Scientist: How does an antibody grip a helical surface where greasy side chains lie among amides and charges? It has to cover the hydrocarbon without leaving polar groups stranded. The target here is the flagellar protein FliT from Bacillales.

Target sequence: MGHVLDLFQDLINECTSVQEEIHKLNSLESDLKTKKLVLQSAANLSSNQSDIEYFHSEIQKVYIEQQRVTKEKAQQQMRYRDLVRRVNVIETVAKQFEQKE

Starting antibody Fv: VH: EVQLQQSGAELVKPGASVKISCKASGYISDYDAFNWVKQSRGKSLEWIGYIDVEDGKANYNQRFKGKATLTVDKSSSTAYIQLNSLTSEDSAVYYCARSLGPPASILDYWGQGTSVTVSS VL: DIVMTQTTSSLSASLGDRVTISCRASQDISYRLNWYQQKPDGTVKLLLYYASSLHSGVPSRFSGSGSGTDYSLTISNLEPEDIATYYCQQFNSNPLTFGGGTKLEIK

The predicted pose of the binder on its target:
């Protein structure tokens, strides 16, 4: 049983790590949304064409980063779900072995 | 980090109903469950039940069947408990807590608690 | 229902002390026991799960032990922030049940 408890601890620690990564990605997602709004406002207020083009170029960079963050967040959410499922399967099996004793 | 934010304190009359909300920030998976726990003044904690996020099925402590109704809004990551036919015995602090789904019922993140006072 | 008993309801200790809080289950729960800390303001946090595994961010001065029906939480080198009530909880079978709590005070 001691080695089975180590396996639970490893999986649950990994769950916690993935949750922290998802939290970081959520924070980054919010920051990117704010940055995009600021850049859009700056482009709208500018009368210099070179500055307007600069702001639109930066908006496009933010859009690319948003797509990357969305993709990575989805991957981490899938990983978390898999880890939780593995914890539940192992607990179910562990109870079955304990009942046979 | 998952954070659970509960609705504010309730002062209600006997016989009334109350509905408490618990909103999760951060990620809640299909295998996560919202648990509800009652703590009467100066007493221990009583588990009321849990609701599974994926399918909205609730599982109750038999002692709370008919008293409590658990629901969840998956799109807003918000769980609810409705307490019916309130009496002074229902005066308590009510906590929500997240767990990995059963059978590994570990309540790893807790809301701040909601005080319910039933006064005659 | 599995009855969880914490026979010591209140305990007083000095800073730097080592304290042990006991929890007994009415039947074998095979390490399916969690420990929680409730601060005076009502804030509840998980300390240990599966009897002895530390939850993320919990100081190593907290440790758990036991098997079968008898479990304990040990706090070494007591600090002021350890003023709280400590609860055990079993998850071997539903309904989930909690001990009566042990209130820890610092002298």
């Amino acid at each position: 049983m001691g080695h089975v408890l180590d396996l639970f601890q490893d999986l649950i620690n990994e769950c916690t790590s993935v949750q922290e990564e998802i939290h970081k990605l959520n924070s980054l997602e919010s920051d990117l949304k704010t940055k995009k709004l600021v850049l859009q406002s700056a482009a709208n207020l500018s009368s210099n064409q070179s500055d307007i083009e600069y702001f639109h170029s930066e908006i496009q960079k933010v859009y690319i980063e948003q797509q990357r963050v969305t993709k990575e967040k989805a991957q981490q959410q899938m990983r978390y779900r898999d880890l939780v499922r593995r914890v539940n399967v192992i607990e179910t099996v562990a109870k079955q072995f304990e009942q046979k004793e | 980090e998952v954070q659970l934010q509960q609705s504010g304190a309730e002062l209600v009359k006997p016989g009334a109903s109350v509905k408490i909300s618990c909103k999760a920030s951060g990620y809640i998976s299909d295998y996560d469950a919202f648990n509800w726990v009652k703590q009467s003044r100066g007493k221990s904690l009583e588990w009321i039940g849990y609701i599974d996020v994926e399918d909205g099925k609730a599982n109750y402590n038999q002692r709370f069947k008919g008293k409590a109704t658990l629901t969840v809004d998956k799109s807003s990551s918000t769980a609810y408990i409705q307490l019916n036919s309130l009496t002074s015995e229902d005066s308590a602090v009510y906590y929500c807590a997240r767990s990995l789904g059963p059978p590994a019922s570990i309540l790893d993140y807790w809301g701040q608690g909601t005080s319910v006072t039933v006064s005659s | 229902d599995i009855v969880m008993t914490q026979t010591t309801s209140s305990l007083s200790a000095s800073l730097g002390d080592r304290v042990t809080i006991s929890c007994r289950a009415s039947q074998d729960i095979s390490y399916r026991l969690n420990w929680y800390q409730q601060k005076p303001d009502g804030t509840v946090k998980l300390l240990l799960y599966y009897a002895s595994s530390l939850h993320s961010g919990v100081p190593s001065r907290f440790s758990g032990s036991g098997s079968g029906t008898d479990y304990s939480l040990t706090i070494s080198n007591l600090e002021p922030e350890d003023i709280a009530t400590y609860y055990c909880q079993q998850f071997n079978s539903n309904p989930l049940t909690f001990g009566g709590g042990t209130k820890l005070e610092i002298k």

Colleague: The structures and binding effects are all computed estimates that experiments would have to confirm. Numbering runs sequentially along each chain, without an antibody scheme. In the starting model, heavy-chain CDR-H1 lies around target Y80 and R81, and CDR-H3 meets V84, N88 and E91. The light chain covers target L5, F8 and I12 and reaches the charged residues E91, K95 and E98. This design is our initial baseline.

Scientist: What happens with heavy-chain Y27Q + light-chain R32N?

Colleague: Predicted binding is weaker. In the baseline, heavy-chain Y27 rests against target I22, Q77 and Y80, while light-chain R32 forms salt bridges with target E91 and E98. The amides supply neither a ring nor a charge, which may explain the loss, but the candidate cannot be placed reliably.

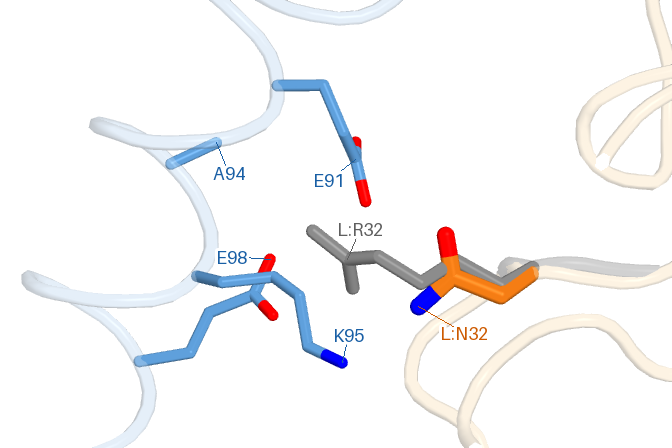
Light-chain R32N is overlaid on the baseline pose, with the old side chain gray, the new one orange, and target E91, A94, K95 and E98 blue. Each close-up shows one of several predicted models, with close polar atoms joined by dashes; the description keeps to bonds found in a majority of the models.

Scientist: And heavy-chain Y27L + L100T with light-chain Y49Q?

Colleague: The modelled interface deteriorates, and the new contacts are uncertain. Heavy-chain L100 ordinarily meets target V84, and light-chain framework residue Y49 covers target Q9 and I12. Smaller polar replacements probably cover these surfaces poorly, and leucine lacks the flat face of heavy-chain Y27. The baseline stays.

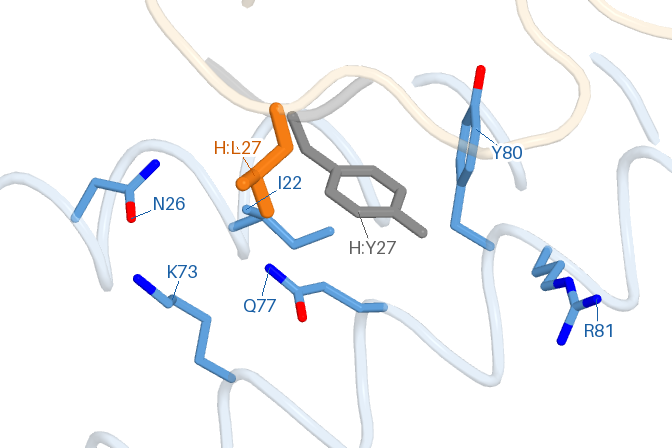
Heavy-chain Y27L is overlaid on the baseline pose near target I22, Q77 and Y80.

Scientist: What about heavy-chain D52I + P103K?

Colleague: Predicted binding is much stronger, and this becomes the baseline. In CDR-H3, K103 keeps proline's packing against target N88 and E91 and adds a backbone hydrogen bond to N88. Heavy-chain L100 and A104 also gain backbone bonds to N88, as does heavy-chain Y27 to target Q19. Replacing proline frees a backbone NH and may let the loop settle. CDR-H2 position 52 has no persistent contact before or after, though an indirect contribution remains possible.

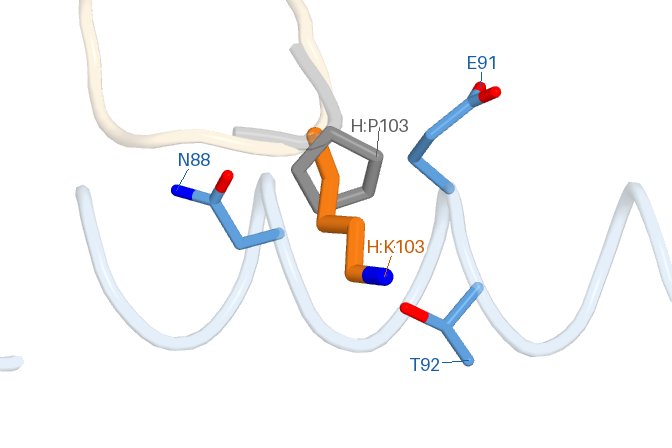
Heavy-chain P103K is shown with target N88, E91 and T92.

Scientist: How does heavy-chain S99T + G101F with light-chain Y31N fare?

Colleague: Predicted binding is greatly reduced, so the baseline stands. Heavy-chain S99 has no stable contact, and G101 only grazes target V84 and N88. Phenylalanine might crowd that loop, while the light-chain substitution removes a ring from target L5. Without a dependable pose, both explanations are conjecture.

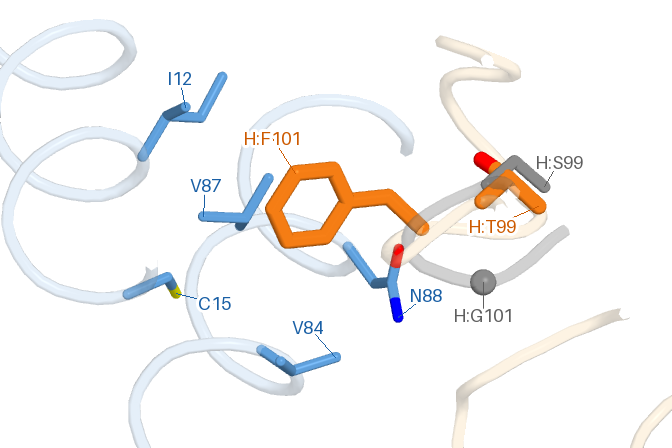
Heavy-chain S99T + G101F appears with target I12, C15, V84, V87 and N88.

Scientist: Suppose CDR-H1 takes heavy-chain Y27D + S29N + D30Y?

Colleague: That gives weaker predicted binding and is not kept. D27 makes a salt bridge to target K73 and a hydrogen bond to Q77, but gives up tyrosine's broad packing. N29 still meets target Y80, whereas Y30 trades the salt bridge with target R81 for a glancing touch. Heavy-chain A104 also loses its bond to target N88. The new contacts apparently fail to repay these losses.

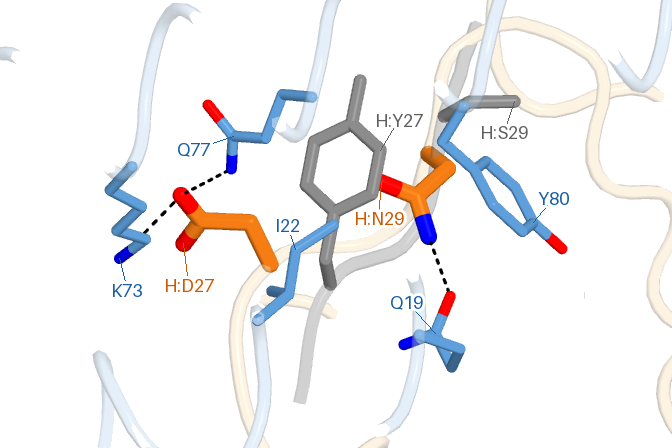
Heavy-chain Y27D + S29N is shown near target K73, Q77 and Y80, with the old binder overlaid on the new pose.

Scientist: What follows from heavy-chain P102M with light-chain R32K + Y49R?

Colleague: The modelled interface deteriorates sharply, with no trustworthy placement, and the baseline holds. Heavy-chain P102 hardly reaches target N88 but may shape CDR-H3. On the light chain, lysine keeps the charge facing target E91 and E98 without arginine's forked geometry, and R49 would put a charge near hydrophobic target I12. Any of these could matter.

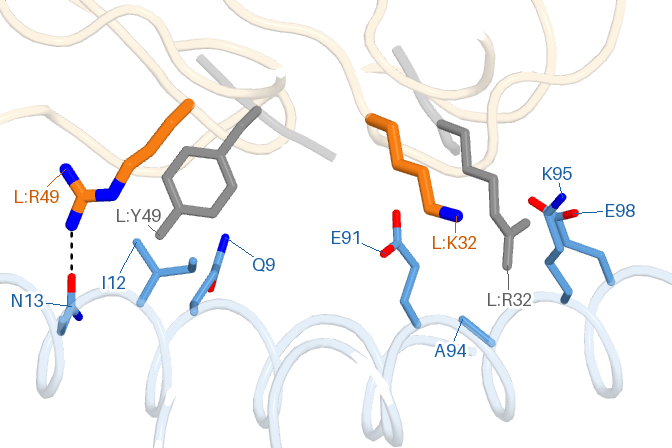
Light-chain R32K + Y49R is drawn with target Q9, I12, E91 and E98.

Scientist: And heavy-chain G101V + K103P with light-chain Y31N?

Colleague: Predicted binding is far weaker, so none carries forward. Heavy-chain V101 finds target I12 and V87, but the backbone bonds from heavy-chain positions 100, 103 and 104 to target N88 vanish. That fits the idea that proline restricts this loop unfavorably, although light-chain N31 also lets go of target L5.

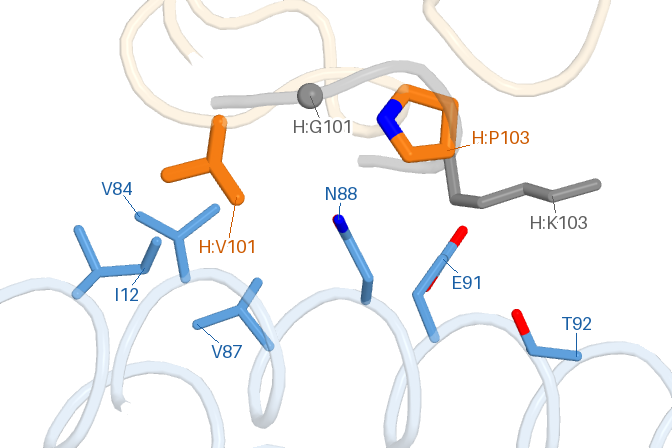
Heavy-chain G101V + K103P is shown with target I12, V87, N88 and E91.

Scientist: What does heavy-chain A33S + light-chain Y31N do?

Colleague: It reduces predicted binding, leaving the baseline in place. Neither residue at heavy-chain 33 holds a target contact. The shorter light-chain N31 loses target L5, and hydrogen bonds disappear between light-chain S30 and target E98 and between heavy-chain A104 and target N88. Losing the CDR-L1 ring is a plausible cause, though it is not isolated.

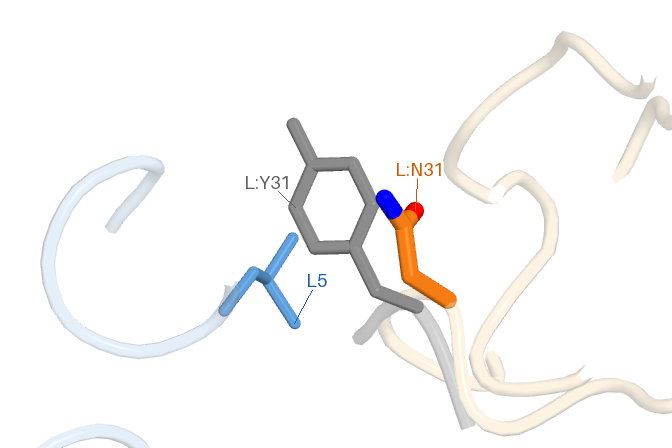
Light-chain Y31N appears beside target L5.

Scientist: How about heavy-chain L100R with light-chain L54G + F91I?

Colleague: This candidate has much weaker predicted binding and is set aside. Its pose is unresolved, but baseline heavy-chain L100 lies against target I12 and V84, a nonpolar setting that probably suits arginine poorly. Light-chain L54 and F91 merely brush target Q9 and E91, respectively, so replacing them might affect loop support instead.

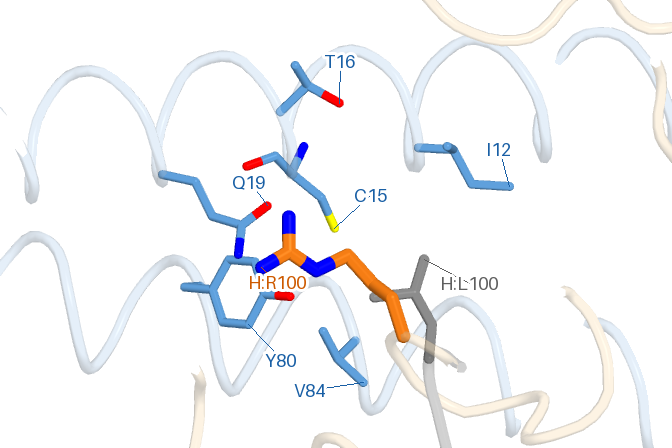
Heavy-chain L100R is overlaid on the baseline pose among target I12, C15, Y80 and V84.

Scientist: What comes of light-chain Y49F + Y50Q + N92D?

Colleague: A large drop in predicted binding, so the baseline remains. Y50 in CDR-L2 normally covers target L5 and F8 and hydrogen-bonds to E91, a double role glutamine would struggle to fill. F49 lacks the hydroxyl near target Q9, and D92 adds charge at a position with a backbone bond to target K95. No reliable structure emerges to distinguish these effects.

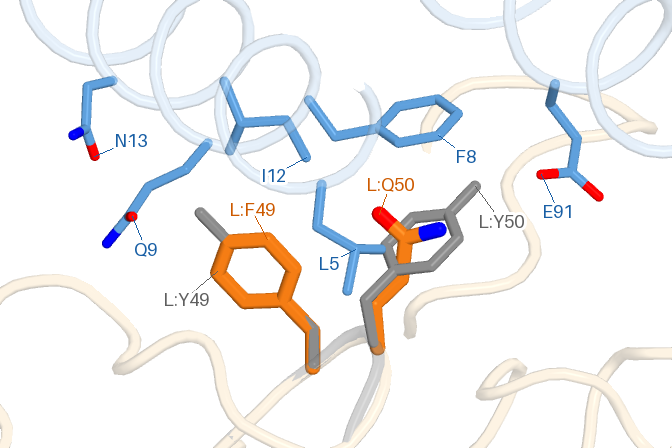
Light-chain Y49F + Y50Q is overlaid on the baseline pose near target L5, F8, Q9, I12 and E91.

Scientist: And heavy-chain G101E + light-chain Y50S?

Colleague: The modelled interface deteriorates greatly, and neither is retained. Serine is probably too short to span target L5, F8 and E91 as tyrosine does. Glutamate may bring unwelcome bulk and charge near target V84, although where either new side chain settles is unclear.

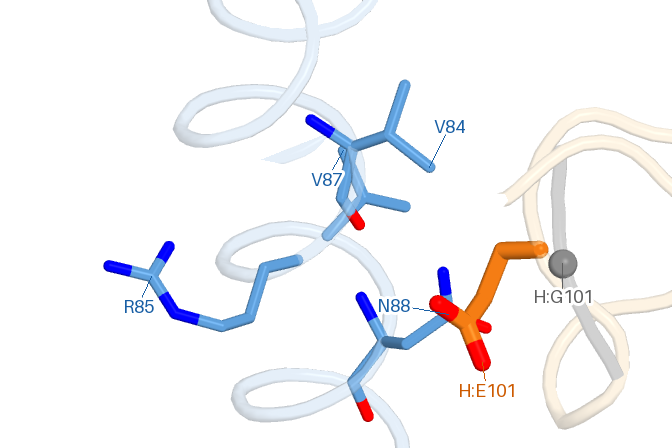
Heavy-chain G101E is overlaid on the baseline pose beside target V84, R85, V87 and N88.

Scientist: What about heavy-chain L100R with light-chain R32I + Y49M?

Colleague: Predicted binding falls steeply, and the baseline is unchanged. Isoleucine cannot reproduce the salt bridges to target E91 and E98, methionine replaces the ring over target I12, and arginine puts charge at a hydrophobic CDR-H3 contact. These are inferences from the baseline, since the candidate has no convincing pose.

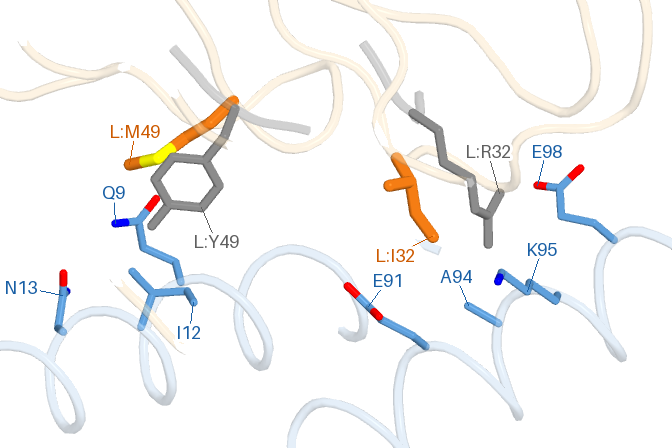
Light-chain R32I + Y49M is shown with target Q9, I12, E91, K95 and E98.

Scientist: How does heavy-chain G26D + G101S with light-chain S53L compare?

Colleague: The modelled interface improves, and all three enter the baseline. Heavy-chain D26 packs against and hydrogen-bonds to target H23, where glycine had no lasting contact. Heavy-chain S101 hydrogen-bonds to target N88, and light-chain L53 adds target L5 to its Q9 contact. Each seems chemically matched to its neighbors, but none earns separate credit. Meanwhile, heavy-chain K103 gains a bond to target T92, L100 shifts from target I12 to C15, and heavy-chain Y27 and L100 lose their backbone bonds.

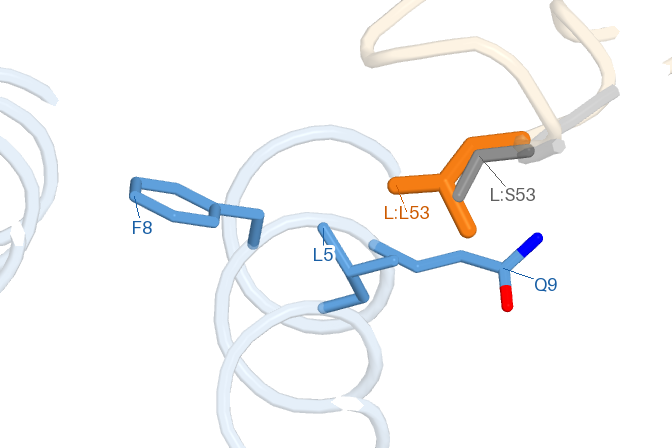
Light-chain S53L is drawn with target L5, F8 and Q9.

Scientist: What happens with heavy-chain Y31W + K103R and light-chain L54F?

Colleague: Predicted binding is much weaker, so they are dropped. Heavy-chain W31 keeps target V84 but exchanges R85 for R81. Heavy-chain R103 retains the bond to target T92 while losing packing against N88. Light-chain F54 has no stable contact, and light-chain S30 loses its bond to target E98. These modest changes do not fully explain so large a decline.

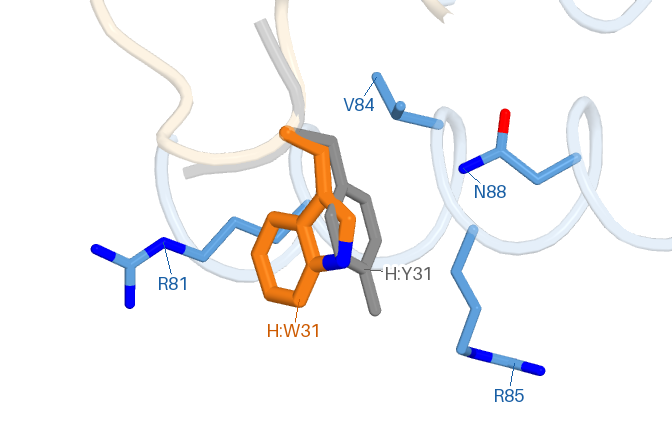
Heavy-chain Y31W appears with target R81, V84, R85 and N88.

Scientist: And heavy-chain Y27R + light-chain Y49R?

Colleague: The baseline stays, because predicted binding is sharply reduced. The heavy-chain ring covers target I22, Q77 and Y80, and the light-chain ring covers I12. Flexible, charged arginines are probably poor substitutes on those surfaces, though their placement is uncertain.

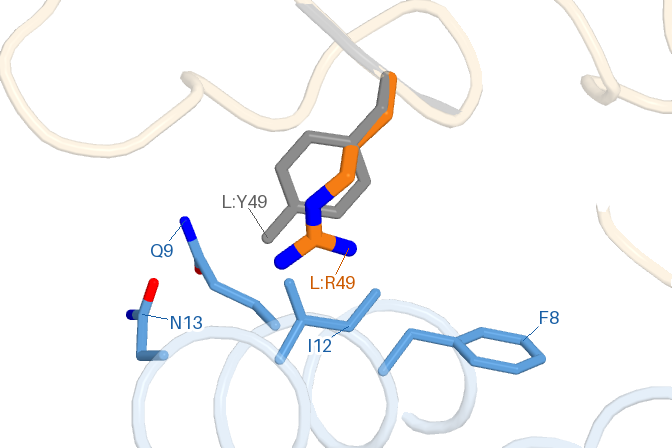
Light-chain Y49R is overlaid on the baseline pose near target F8, Q9, I12 and N13.

Scientist: What is the effect of heavy-chain L100T + light-chain S30N?

Colleague: The modelled interface deteriorates severely, with no credible pose, and neither is adopted. Threonine may fall short of target C15 and V84, which leucine now reaches. Asparagine can hydrogen-bond, but its different geometry may spoil serine's link to target E98.

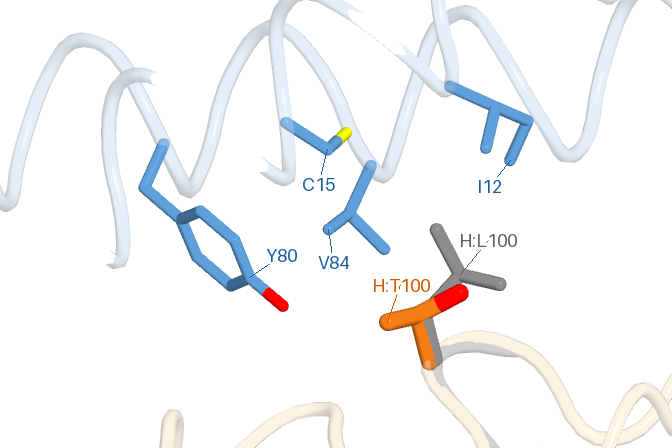
Heavy-chain L100T is shown with target I12, C15, Y80 and V84.

Scientist: How about heavy-chain Y27A + light-chain S30K?

Colleague: Predicted binding is far weaker, and the baseline holds. The pose shifts: heavy-chain A27 meets target N26 and S27, and heavy-chain Y31 leaves target V84 for I22 and Q77. The salt bridge from heavy-chain D30 to target R81 breaks. Light-chain K30 only skims target E98 despite their opposite charges. Heavy-chain Y27 may therefore help hold the antibody in register.

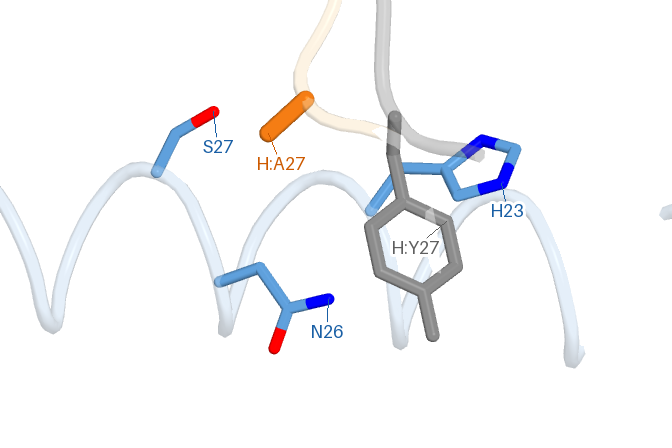
Heavy-chain Y27A is shown near target H23, N26 and S27, with the old binder overlaid on the new pose.

Scientist: And heavy-chain D30E + K103I + A104V?

Colleague: Predicted binding is stronger, making this the baseline. V104 packs against target V87 and E91, where alanine scarcely reached V87. I103 keeps target N88 but gives up the T92 bond, and E30 rests against target R81 without the salt bridge. Heavy-chain V2 and Y27 gain contacts with target Q19, while heavy-chain D32 loses its bond to target Y80. Better packing plausibly outweighs the polar losses.

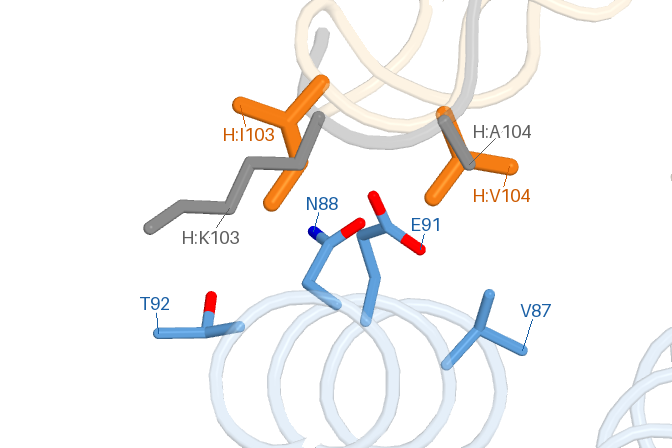
Heavy-chain K103I + A104V appears with target V87, N88, E91 and T92.

Scientist: Which design is best overall?

Colleague: That candidate, which differs from the start by heavy-chain G26D + D30E + D52I + G101S + P103I + A104V and light-chain S53L. Its predicted binding is much stronger than the starting design's, with moderate confidence in the modelled interface.

Final sequence: VH: EVQLQQSGAELVKPGASVKISCKASDYISEYDAFNWVKQSRGKSLEWIGYIIVEDGKANYNQRFKGKATLTVDKSSSTAYIQLNSLTSEDSAVYYCARSLSPIVSILDYWGQGTSVTVSS VL: DIVMTQTTSSLSASLGDRVTISCRASQDISYRLNWYQQKPDGTVKLLLYYASLLHSGVPSRFSGSGSGTDYSLTISNLEPEDIATYYCQQFNSNPLTFGGGTKLEIK

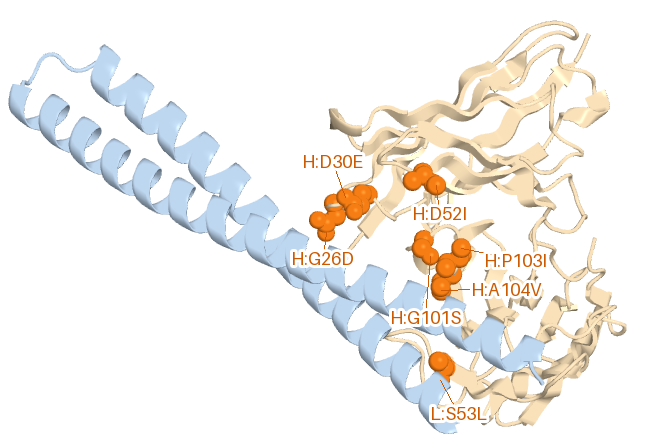
The whole final complex shows the target in pale blue, the binder in pale orange, and side chains that differ from the start as orange spheres.

Scientist: So what does this target want from a binder?

Colleague: The substitutions come in groups, so preferences at single positions are inferred. The predictions favor keeping tyrosine at heavy-chain 27 against target I22 and Y80, and at light-chain 31, 49 and 50 along the target's N-terminal stretch. They also favor heavy-chain L100 against target V84, and light-chain R32 paired with target E91 and E98.

Around target N88, they favor a small hydrogen-bonding residue at heavy-chain 101, isoleucine or lysine over proline at 103, and valine at 104 to reach target V87. At the edges, heavy-chain D26 suits target H23, and light-chain L53 suits target L5.

The predictions argue against trading those tyrosines for smaller or charged residues, making heavy-chain 100 polar, putting bulk or charge at heavy-chain 101, or replacing light-chain R32. The favored designs preserve those anchors and add well-matched contacts around them.